# Computational Redesign of a Two-Helix Minibinder Against an ArsR-Family Transcriptional Regulator

The site examined here poses a problem of mixed chemistry. Arginines crowd one part of it, a pair of glutamates sits in another, and between them lie polar glutamines and a serine with only small nonpolar patches. A binder must therefore match charge in two opposite senses while still burying some greasy surface. The target is a DNA-binding transcriptional regulator of the ArsR family from Marinospirillum, a family of winged-helix proteins. The binder is a 73-residue minibinder that meets it with two helices. All structures, gains, losses and ties described below are computed estimates, not measurements.

Target sequence: MNLEKMRSQAKEASCFLQACAHQSRLMLLCQLIQEEMNVGQLEERLGIQQPSLSQQLGVLRRQGLISGRRSGQQVYYRVSDSRAKSLVENLYQIFCEEKVNNG

Starting design, the first parent: MSELEKLIEKAEQIQEQFNEIFDKLKKEVRKMGDSPEAKKILKKLKKEQRKVNDQFALLILKLDEAKKEEEKQ

The two are predicted to dock like this:
């Protein structure tokens, strides 16, 4: 294993983790895994207001974690990175579903 | 950085400026109280803000698609 390959892999993993390590971005990813949504739907569903909502979507887009498609006059987003999908699905199971059973 | 990514960044900056203006306007309307007229104005401001953000999302999507196509060449 050469040092340059290890350094490159560590940089890629760090950038990925940094893109996911934000409360609003985790909420966005969690929602977009379940259903494609446009900006208005995300704002209503999650309560994330502008300009933060567009800024957070931009971070996810630049990192390749989400993709958009046009539908009429709106853009619908989806998760497009399998690592982000896997991470968020595990976090969702750990934090969101098991707590209901402890009541 | 490509010229298209620079255009995307400028579009995002302008979008942020519009959202700041909308947020200031909504804040001023809330200072006027909870009258039916104030609520109607606030609802219209929220609707217009969403339209602007939809338009920027479409522009950014088109620019991003053009950037990806240029990178294939």
């Amino acid at each position: 294993m050469n040092l340059e390959k290890m350094r490159s892999q560590a940089k890629e993993a760090s950038c990925f983790l940094q893109a996911c390590a934000h409360q609003s971005r985790l909420m966005l990813l969690c929602q977009l895994i379940q259903e494609e949504m446009n900006v208005g739907q995300l704002e209503e569903r999650l309560g994330i207001q502008q300009p933060s909502l567009s800024q957070q979507l931009g971070v996810l887009r630049r990192q390749g974690l989400i993709s958009g498609r046009r539908s009429g006059q709106q853009v619908y987003y989806r998760v497009s990175d399998s690592r982000a999908k896997s991470l968020v699905e595990n976090l969702y199971q750990i934090f969101c579903e098991e707590k209901v059973n402890n009541g | 950085m490509s010229e298209l990514e620079k255009l995307i960044e400028k579009a995002e900056q302008i979008q942020e400026q519009f959202n700041e203006i909308f947020d200031k306007l909504k804040k001023e309307v809330r200072k006027m109280g909870d009258s039916p007229e104030a609520k109607k104005i606030l609802k219209k401001l929220k609707k217009e803000q969403r339209k602007v953000n939809d338009q920027f999302a479409l522009l950014i999507l088109k620019l991003d698609e053009a950037k990806k196509e240029e990178e294939k060449q």

On the target, helices supply V39, G40, E43, E44, P51, S54, Q55, G58, R61 and R62; strands supply G68, R69, R70, Q74, V75 and Y77; loops supply Q50 and Q73. In the starting design, helix 1 of the binder faced mainly P51, S54, Q55, R61 and R62, and helix 2 ran from Q50 across the strands to R61.

1. The variant combined three mutations: E to S at position 5, A to F at position 57 and L to M at position 58. In the parent, E5 on helix 1 had no lasting contact, while on helix 2 A57 lay against the target's V75 and L58 covered R70, Q73 and V75. The variant came out far behind in the prediction, and the parent stood. No dependable placement was returned, so there are no new contacts to read. Bulky phenylalanine in place of small alanine may have crowded the strand, but the mutations were not separated.

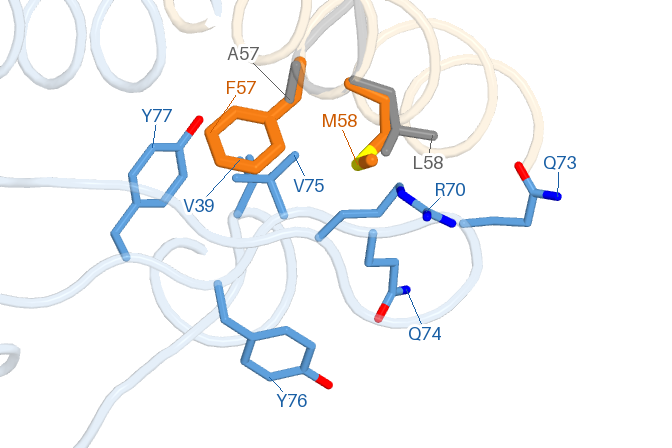
A57F and L58M (orange) over the old side chains (gray), laid onto the earlier design's pose, with target residues including R70, Q73 and V75 in blue. Each close-up shows one of several predicted models, with close polar atoms joined by dashes; some don't hold up in repeat predictions, and the text doesn't count them.

2. A single mutation, R to Q at position 50, was made on helix 2, where R50 lightly touched the target's E43 and E44. Predicted affinity fell sharply, and the parent was kept. The model did not settle on a binding arrangement. Glutamine is polar but uncharged, so the likely cost was the attraction between arginine and two glutamates.

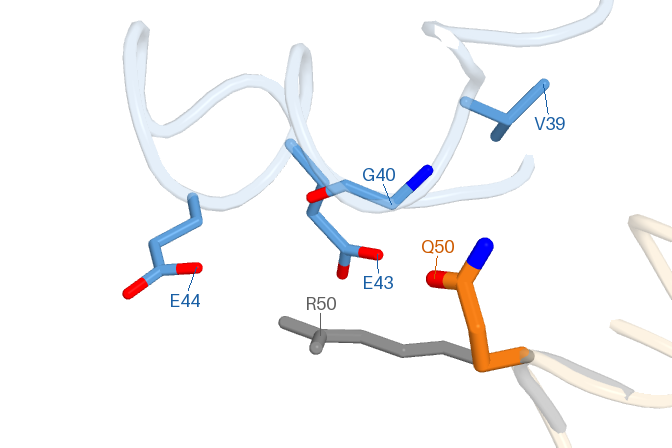
R50Q laid onto the earlier design's pose, with target residues V39, G40, E43 and E44.

3. This variant carried Q to D at position 15, M to A at position 32 and L to K at position 58. Q15 had hydrogen-bonded to the target's S54, M32 had no steady partner, and L58 packed against R70, Q73 and V75. The variant was a much poorer predicted binder and was set aside. With no reliable pose, its contacts are unknown. Placing a lysine beside R70 invites charge repulsion, a plausible though unisolated cause.

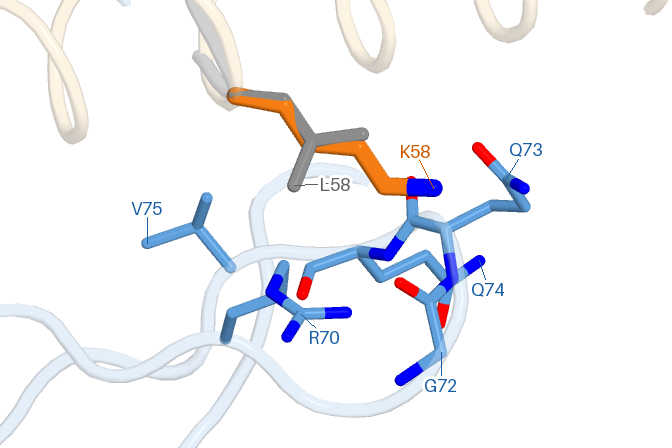
L58K laid onto the earlier design's pose, with target residues R70, G72, Q73, Q74 and V75.

4. Three helix 2 mutations were joined: R to N at position 50, D to L at position 54 and L to K at position 58. R50 had brushed E43 and E44, D54 had hydrogen-bonded to the target's Q74, and L58 had covered R70, Q73 and V75. The set was predicted to be strongly deleterious, leaving the parent in place. The interface could not be modelled with confidence. The mutations removed charge opposite the glutamates and added it near an arginine, either of which could hurt.

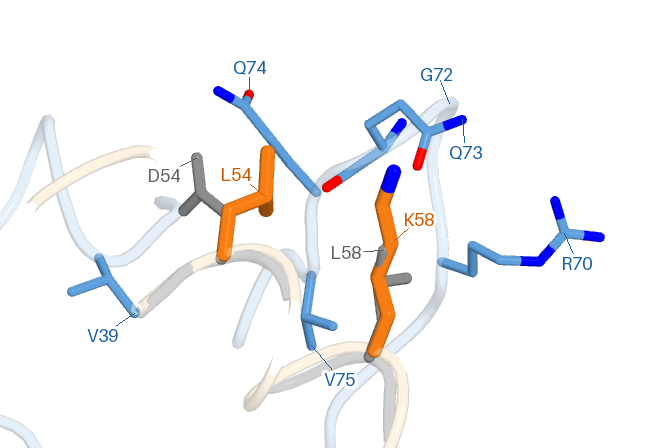
D54L and L58K laid onto the earlier design's pose, with target residues including R70, Q73, Q74 and V75.

5. Here N became G at position 19, I became V at position 60 and L became I at position 61. On helix 1, N19 had packed against the target's Q50 and P51; on helix 2, I60 had lain on R61, and L61 on G68, R69, R70 and V75. Predicted binding was greatly reduced, so the parent did not change. No usable pose emerged. Glycine offers no side chain to cover P51, but the two helix 2 changes may have contributed equally.

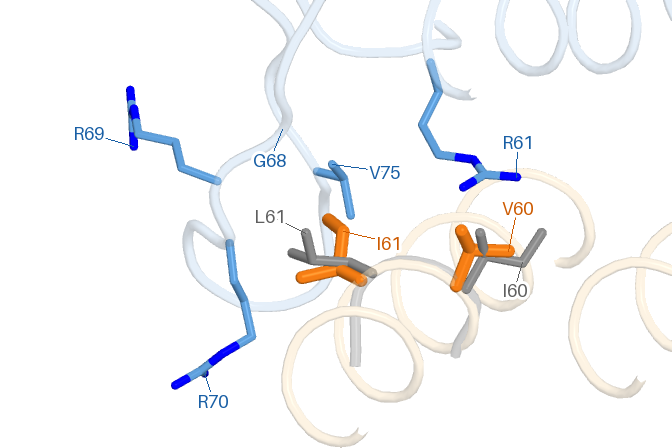
I60V and L61I laid onto the earlier design's pose, with target residues R61, G68, R69, R70 and V75.

6. Position 19 was mutated alone, from N to L, again where N19 covered the target's Q50 and P51. The variant came out ahead in the prediction and became the new parent. L19 kept both neighbors. Around it, Q49 packed on Q50, R50 on G40, and N53 exchanged its packing on Q50 for a hydrogen bond to S54; Q15 lost its bond to S54 and E16 its packing on P51. Leucine's greater hydrophobicity probably suits the proline.

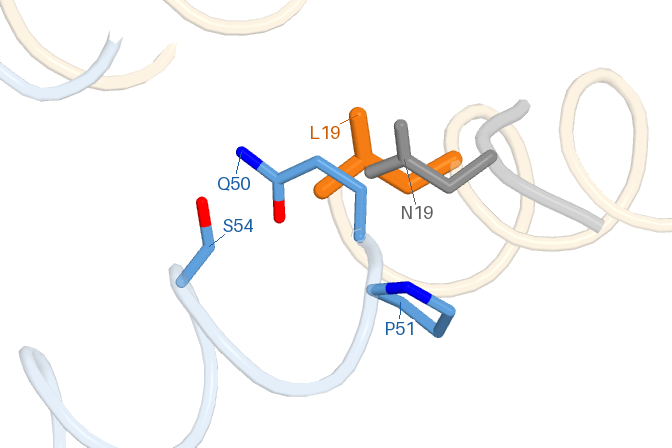
N19L beside target residues Q50, P51 and S54.

7. The one mutation was E to Q at position 16 on helix 1, where E16 packed on and hydrogen-bonded to the target's Q55. It was predicted to be beneficial, and the variant took over as parent. Yet Q16 only grazed P51, S54 and Q55, so the contacts do not account for the gain. An uncharged amide may simply be easier to accommodate in these polar surroundings.

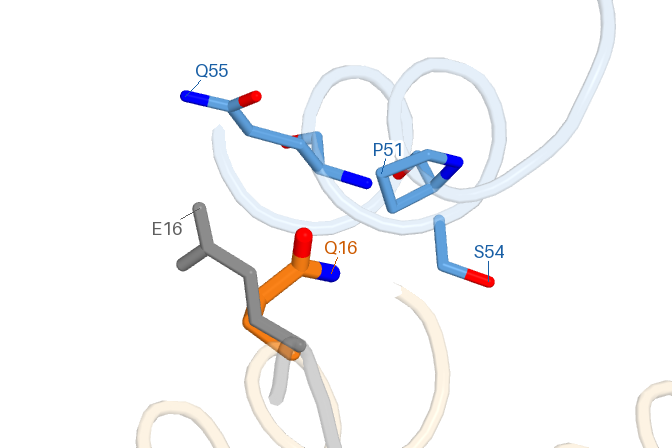
E16Q beside target residues P51, S54 and Q55.

8. This variant joined Q to D at position 15, Q to E at position 17 and L to V at position 58. Q15 had lightly touched the target's S54, Q17 had touched nothing steadily, and L58 had packed on R70, Q73 and V75. Predicted affinity rose, and all three mutations were carried forward. D15 still only skimmed S54 and E17 remained free, while V58 covered R70, Q74 and V75. Elsewhere, Q16 hydrogen-bonded to the backbone of P51, N53 to Q50 and D54 to Q74, as Q49 lost its packing on Q50. The smaller valine may fit the strand well, but the trio shares the credit.

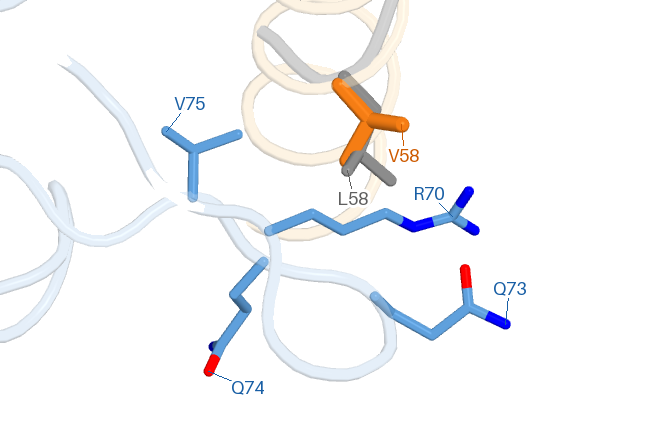
L58V beside target residues R70, Q73, Q74 and V75.

9. E was changed to S at position 20, on helix 1, where E20 packed against the target's P51. The mutation was predicted to be neutral, and the parent was retained. S20 made only slight contact with P51. The glutamate's packing there apparently contributed little, as proline offers no charge to answer it.

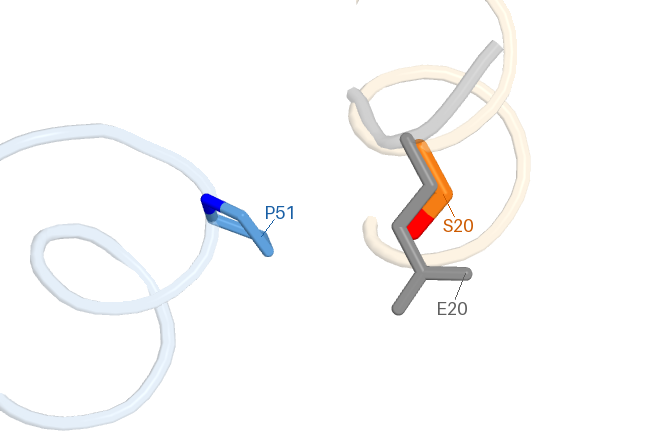
E20S beside target residue P51.

10. Three helix 2 mutations were tested together: R to Y at position 50, I to E at position 60 and D to E at position 64. R50 had formed salt bridges with the target's E43 and E44 and packed on G40; I60 had lain on R61, and D64 had paired with R61. The variant was a poorer predicted binder, and the parent remained. Y50 packed on V39, G40, E43 and Q50, while E60 and E64 both paired with R61. K46 gained a salt bridge with E43, but V58 lost V75. Tyrosine's surface contact may not repay the lost charge pairing, though no mutation was isolated.

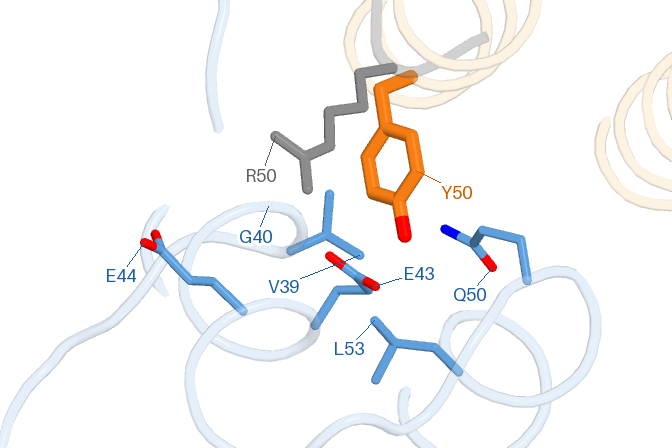
R50Y beside target residues V39, G40, E43, E44, Q50 and L53.

11. L was replaced by H at position 61, where the leucine on helix 2 covered the target's G68, R69, R70 and V75. Predicted binding was severely reduced, and the parent was unchanged. The model gave no trustworthy pose. Histidine is more polar than leucine, and probably a weak substitute against V75.

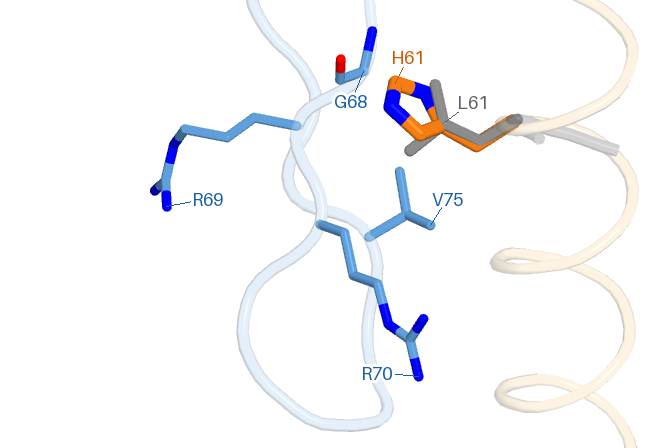
L61H laid onto the earlier design's pose, with target residues G68, R69, R70 and V75.

12. The mutations were D to N at position 15, D to T at position 54 and K to D at position 62. D15 had barely met the target's S54, D54 had packed on and hydrogen-bonded to Q74, and K62 had lacked a steady contact. The outcome was a large predicted loss, so none was adopted. N15 still brushed S54 and T54 kept only the packing on Q74, whereas D62 gained a salt bridge with R70. N53 lost its hydrogen bond to Q50. One new charge pair evidently did not compensate, and the lost D54 bond is a possible cause.

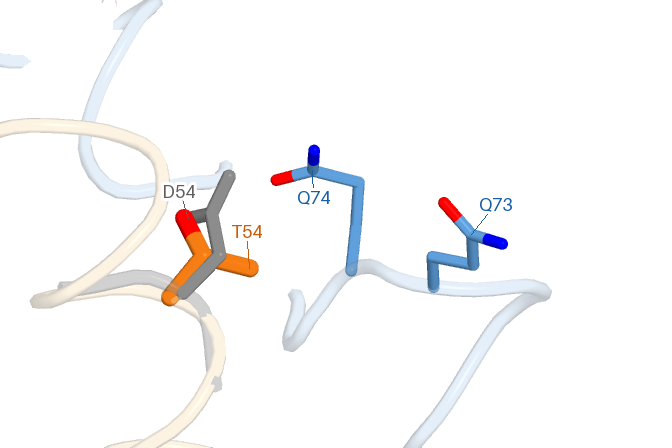
D54T beside target residues Q73 and Q74.

13. This variant carried D to N at position 54, V to L at position 58 and L to F at position 61. In the parent, D54 had bonded to the target's Q74, V58 had covered R70, Q74 and V75, and L61 had covered G68, R69, R70 and V75. It fell far behind in the prediction, and the parent held. N54 hydrogen-bonded instead to the backbone of Q73, L58 packed on R70, Q73 and V75, and F61 kept all four of leucine's neighbors. With so much contact preserved, the interface does not clearly explain the size of the loss.

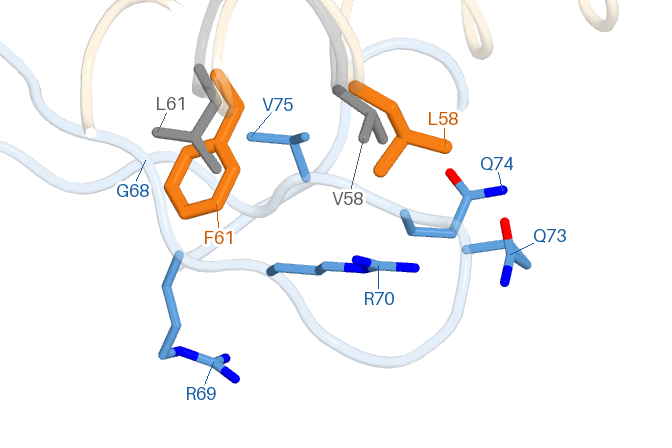
V58L and L61F beside target residues including G68, R70, Q73, Q74 and V75.

14. E to A at position 9, R to M at position 50 and L to F at position 61 were combined. E9 had no steady partner, R50 had paired with the target's E43 and E44, and L61 had packed on G68, R69, R70 and V75. Predicted binding was essentially unchanged, so the parent stayed. M50 only skimmed G40, and F61 covered G68, R70 and V75. K46 formed a salt bridge with E43, which may have partly offset the charge lost at position 50.

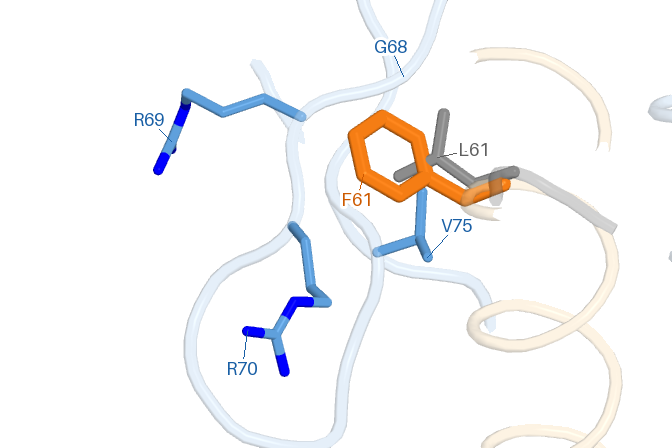
L61F beside target residues G68, R69, R70 and V75.

15. The variant had E to V at position 12, L to S at position 61 and D to W at position 64. E12 on helix 1 had bridged the target's R61 and R62, D64 on helix 2 had also paired with R61, and L61 had covered G68, R69, R70 and V75. The set was predicted to be highly deleterious, and the parent was kept. No interface could be read from the model. Two acids facing arginines were lost along with a hydrophobic side chain, a combination likely to be costly.

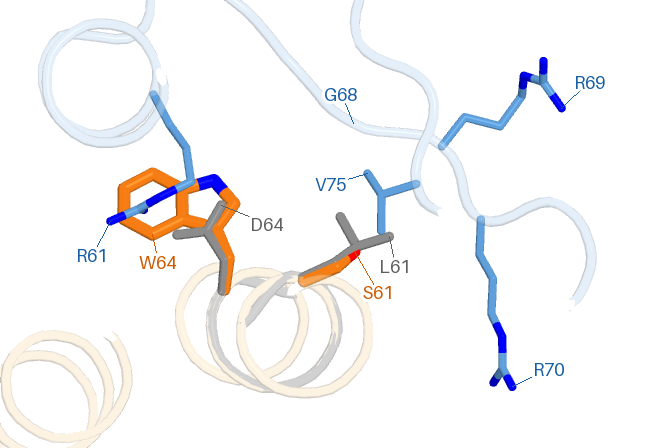
L61S and D64W laid onto the earlier design's pose, with target residues R61, G68, R69, R70 and V75.

16. E to R at position 12, D to L at position 15 and Q to R at position 49 were made together. E12 had formed salt bridges with the target's R61 and R62, D15 had grazed S54, and Q49 had grazed Q50. Predicted affinity dropped heavily, and the parent was not replaced. A settled pose was again lacking. Arginine at position 12 would turn attraction to R61 and R62 into repulsion, the likeliest of the possible causes.

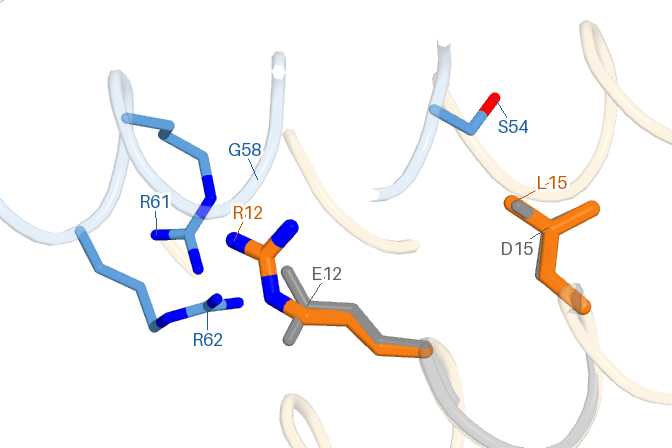
E12R and D15L laid onto the earlier design's pose, with target residues S54, G58, R61 and R62.

17. D was mutated to S at position 23 on helix 1, where D23 lightly touched the target's Q50 and P51. The variant was a better predicted binder and became the parent. S23 touched the same two residues just as lightly, so the contacts do not show why. Losing a negative charge that had no basic partner there may have helped.

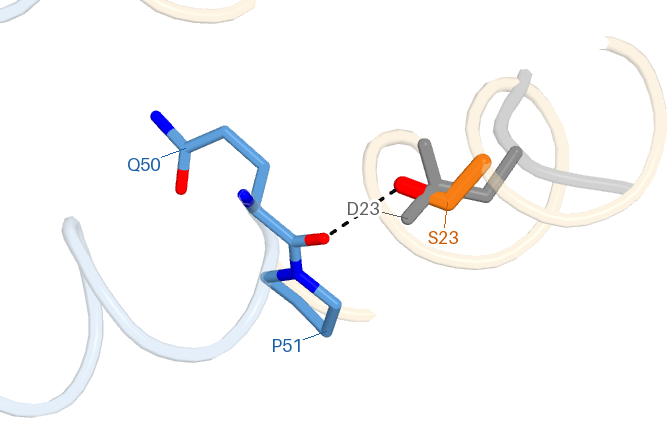
D23S beside target residues Q50 and P51.

18. The mutations were E to S at position 20, E to R at position 28 and N to A at position 53. E20 had slightly touched the target's P51, E28 had met nothing steadily, and N53 on helix 2 had hydrogen-bonded to Q50 and S54. The combination came out ahead in the prediction, and all three were carried forward. S20 still skimmed P51, R28 stayed free, and A53 packed on V39. Small, nonpolar alanine suits that valine, perhaps enough to outweigh two lost hydrogen bonds, but the gain belongs to the set.

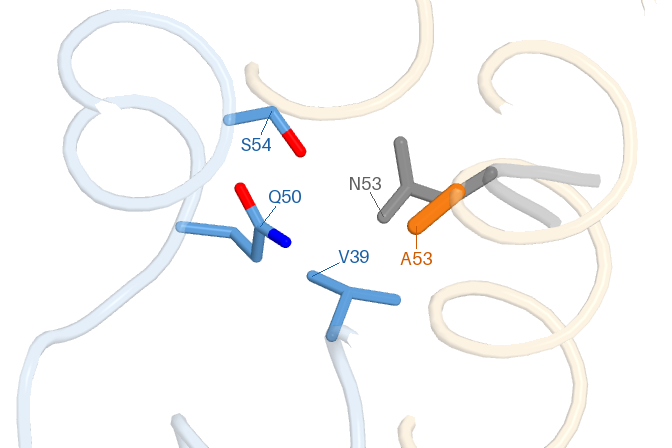
N53A beside target residues V39, Q50 and S54.

This last parent was the best design overall, predicted to be a far better binder than the starting design, with a confidently modelled interface.

Final design: MSELEKLIEKAEQIDQEFLSIFSKLKKRVRKMGDSPEAKKILKKLKKEQRKVADQFAVLILKLDEAKKEEEKQ

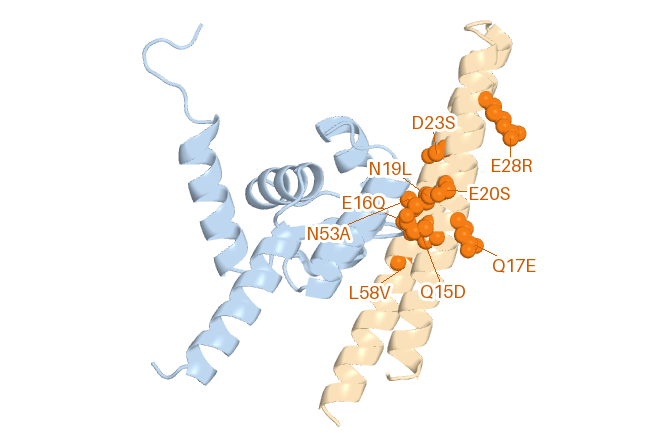
The whole final complex, with the target in pale blue, the binder in pale orange, and side chains that differ from the start as orange spheres.

The predictions favor a binder that answers each part of this target in kind. Toward the target's R61 and R62, they favor acids: E12 and D64 formed salt bridges there, and every set that replaced either one lost or failed to gain, although neither was tested alone. Toward E43 and E44, they favor arginine at position 50. Its change to glutamine alone was very costly in the starting design, but methionine was tolerated within a set where K46 reached E43.

Against the strands, position 61 wants a hydrophobic side chain, with leucine the safest choice. Histidine alone was heavily penalized; phenylalanine appeared in one neutral set and one much poorer one. Valine at position 58 came in with a favorable set, while lysine there appeared only in failing ones, in keeping with its closeness to R70. Aspartate at position 54, bonded to Q74, is worth keeping, since sets replacing it with leucine, threonine or asparagine all fell far behind.

Around Q50 and P51, leucine at position 19 has the clearest support, having gained on its own. Uncharged glutamine at position 16 and serine at position 23 also gained singly, for reasons the contacts leave open. Alanine at position 53, against V39, is promising but unisolated. What the predictions advise against is positive charge facing the arginines, loss of the charge opposite the glutamates, and polar replacements for the leucine at position 61.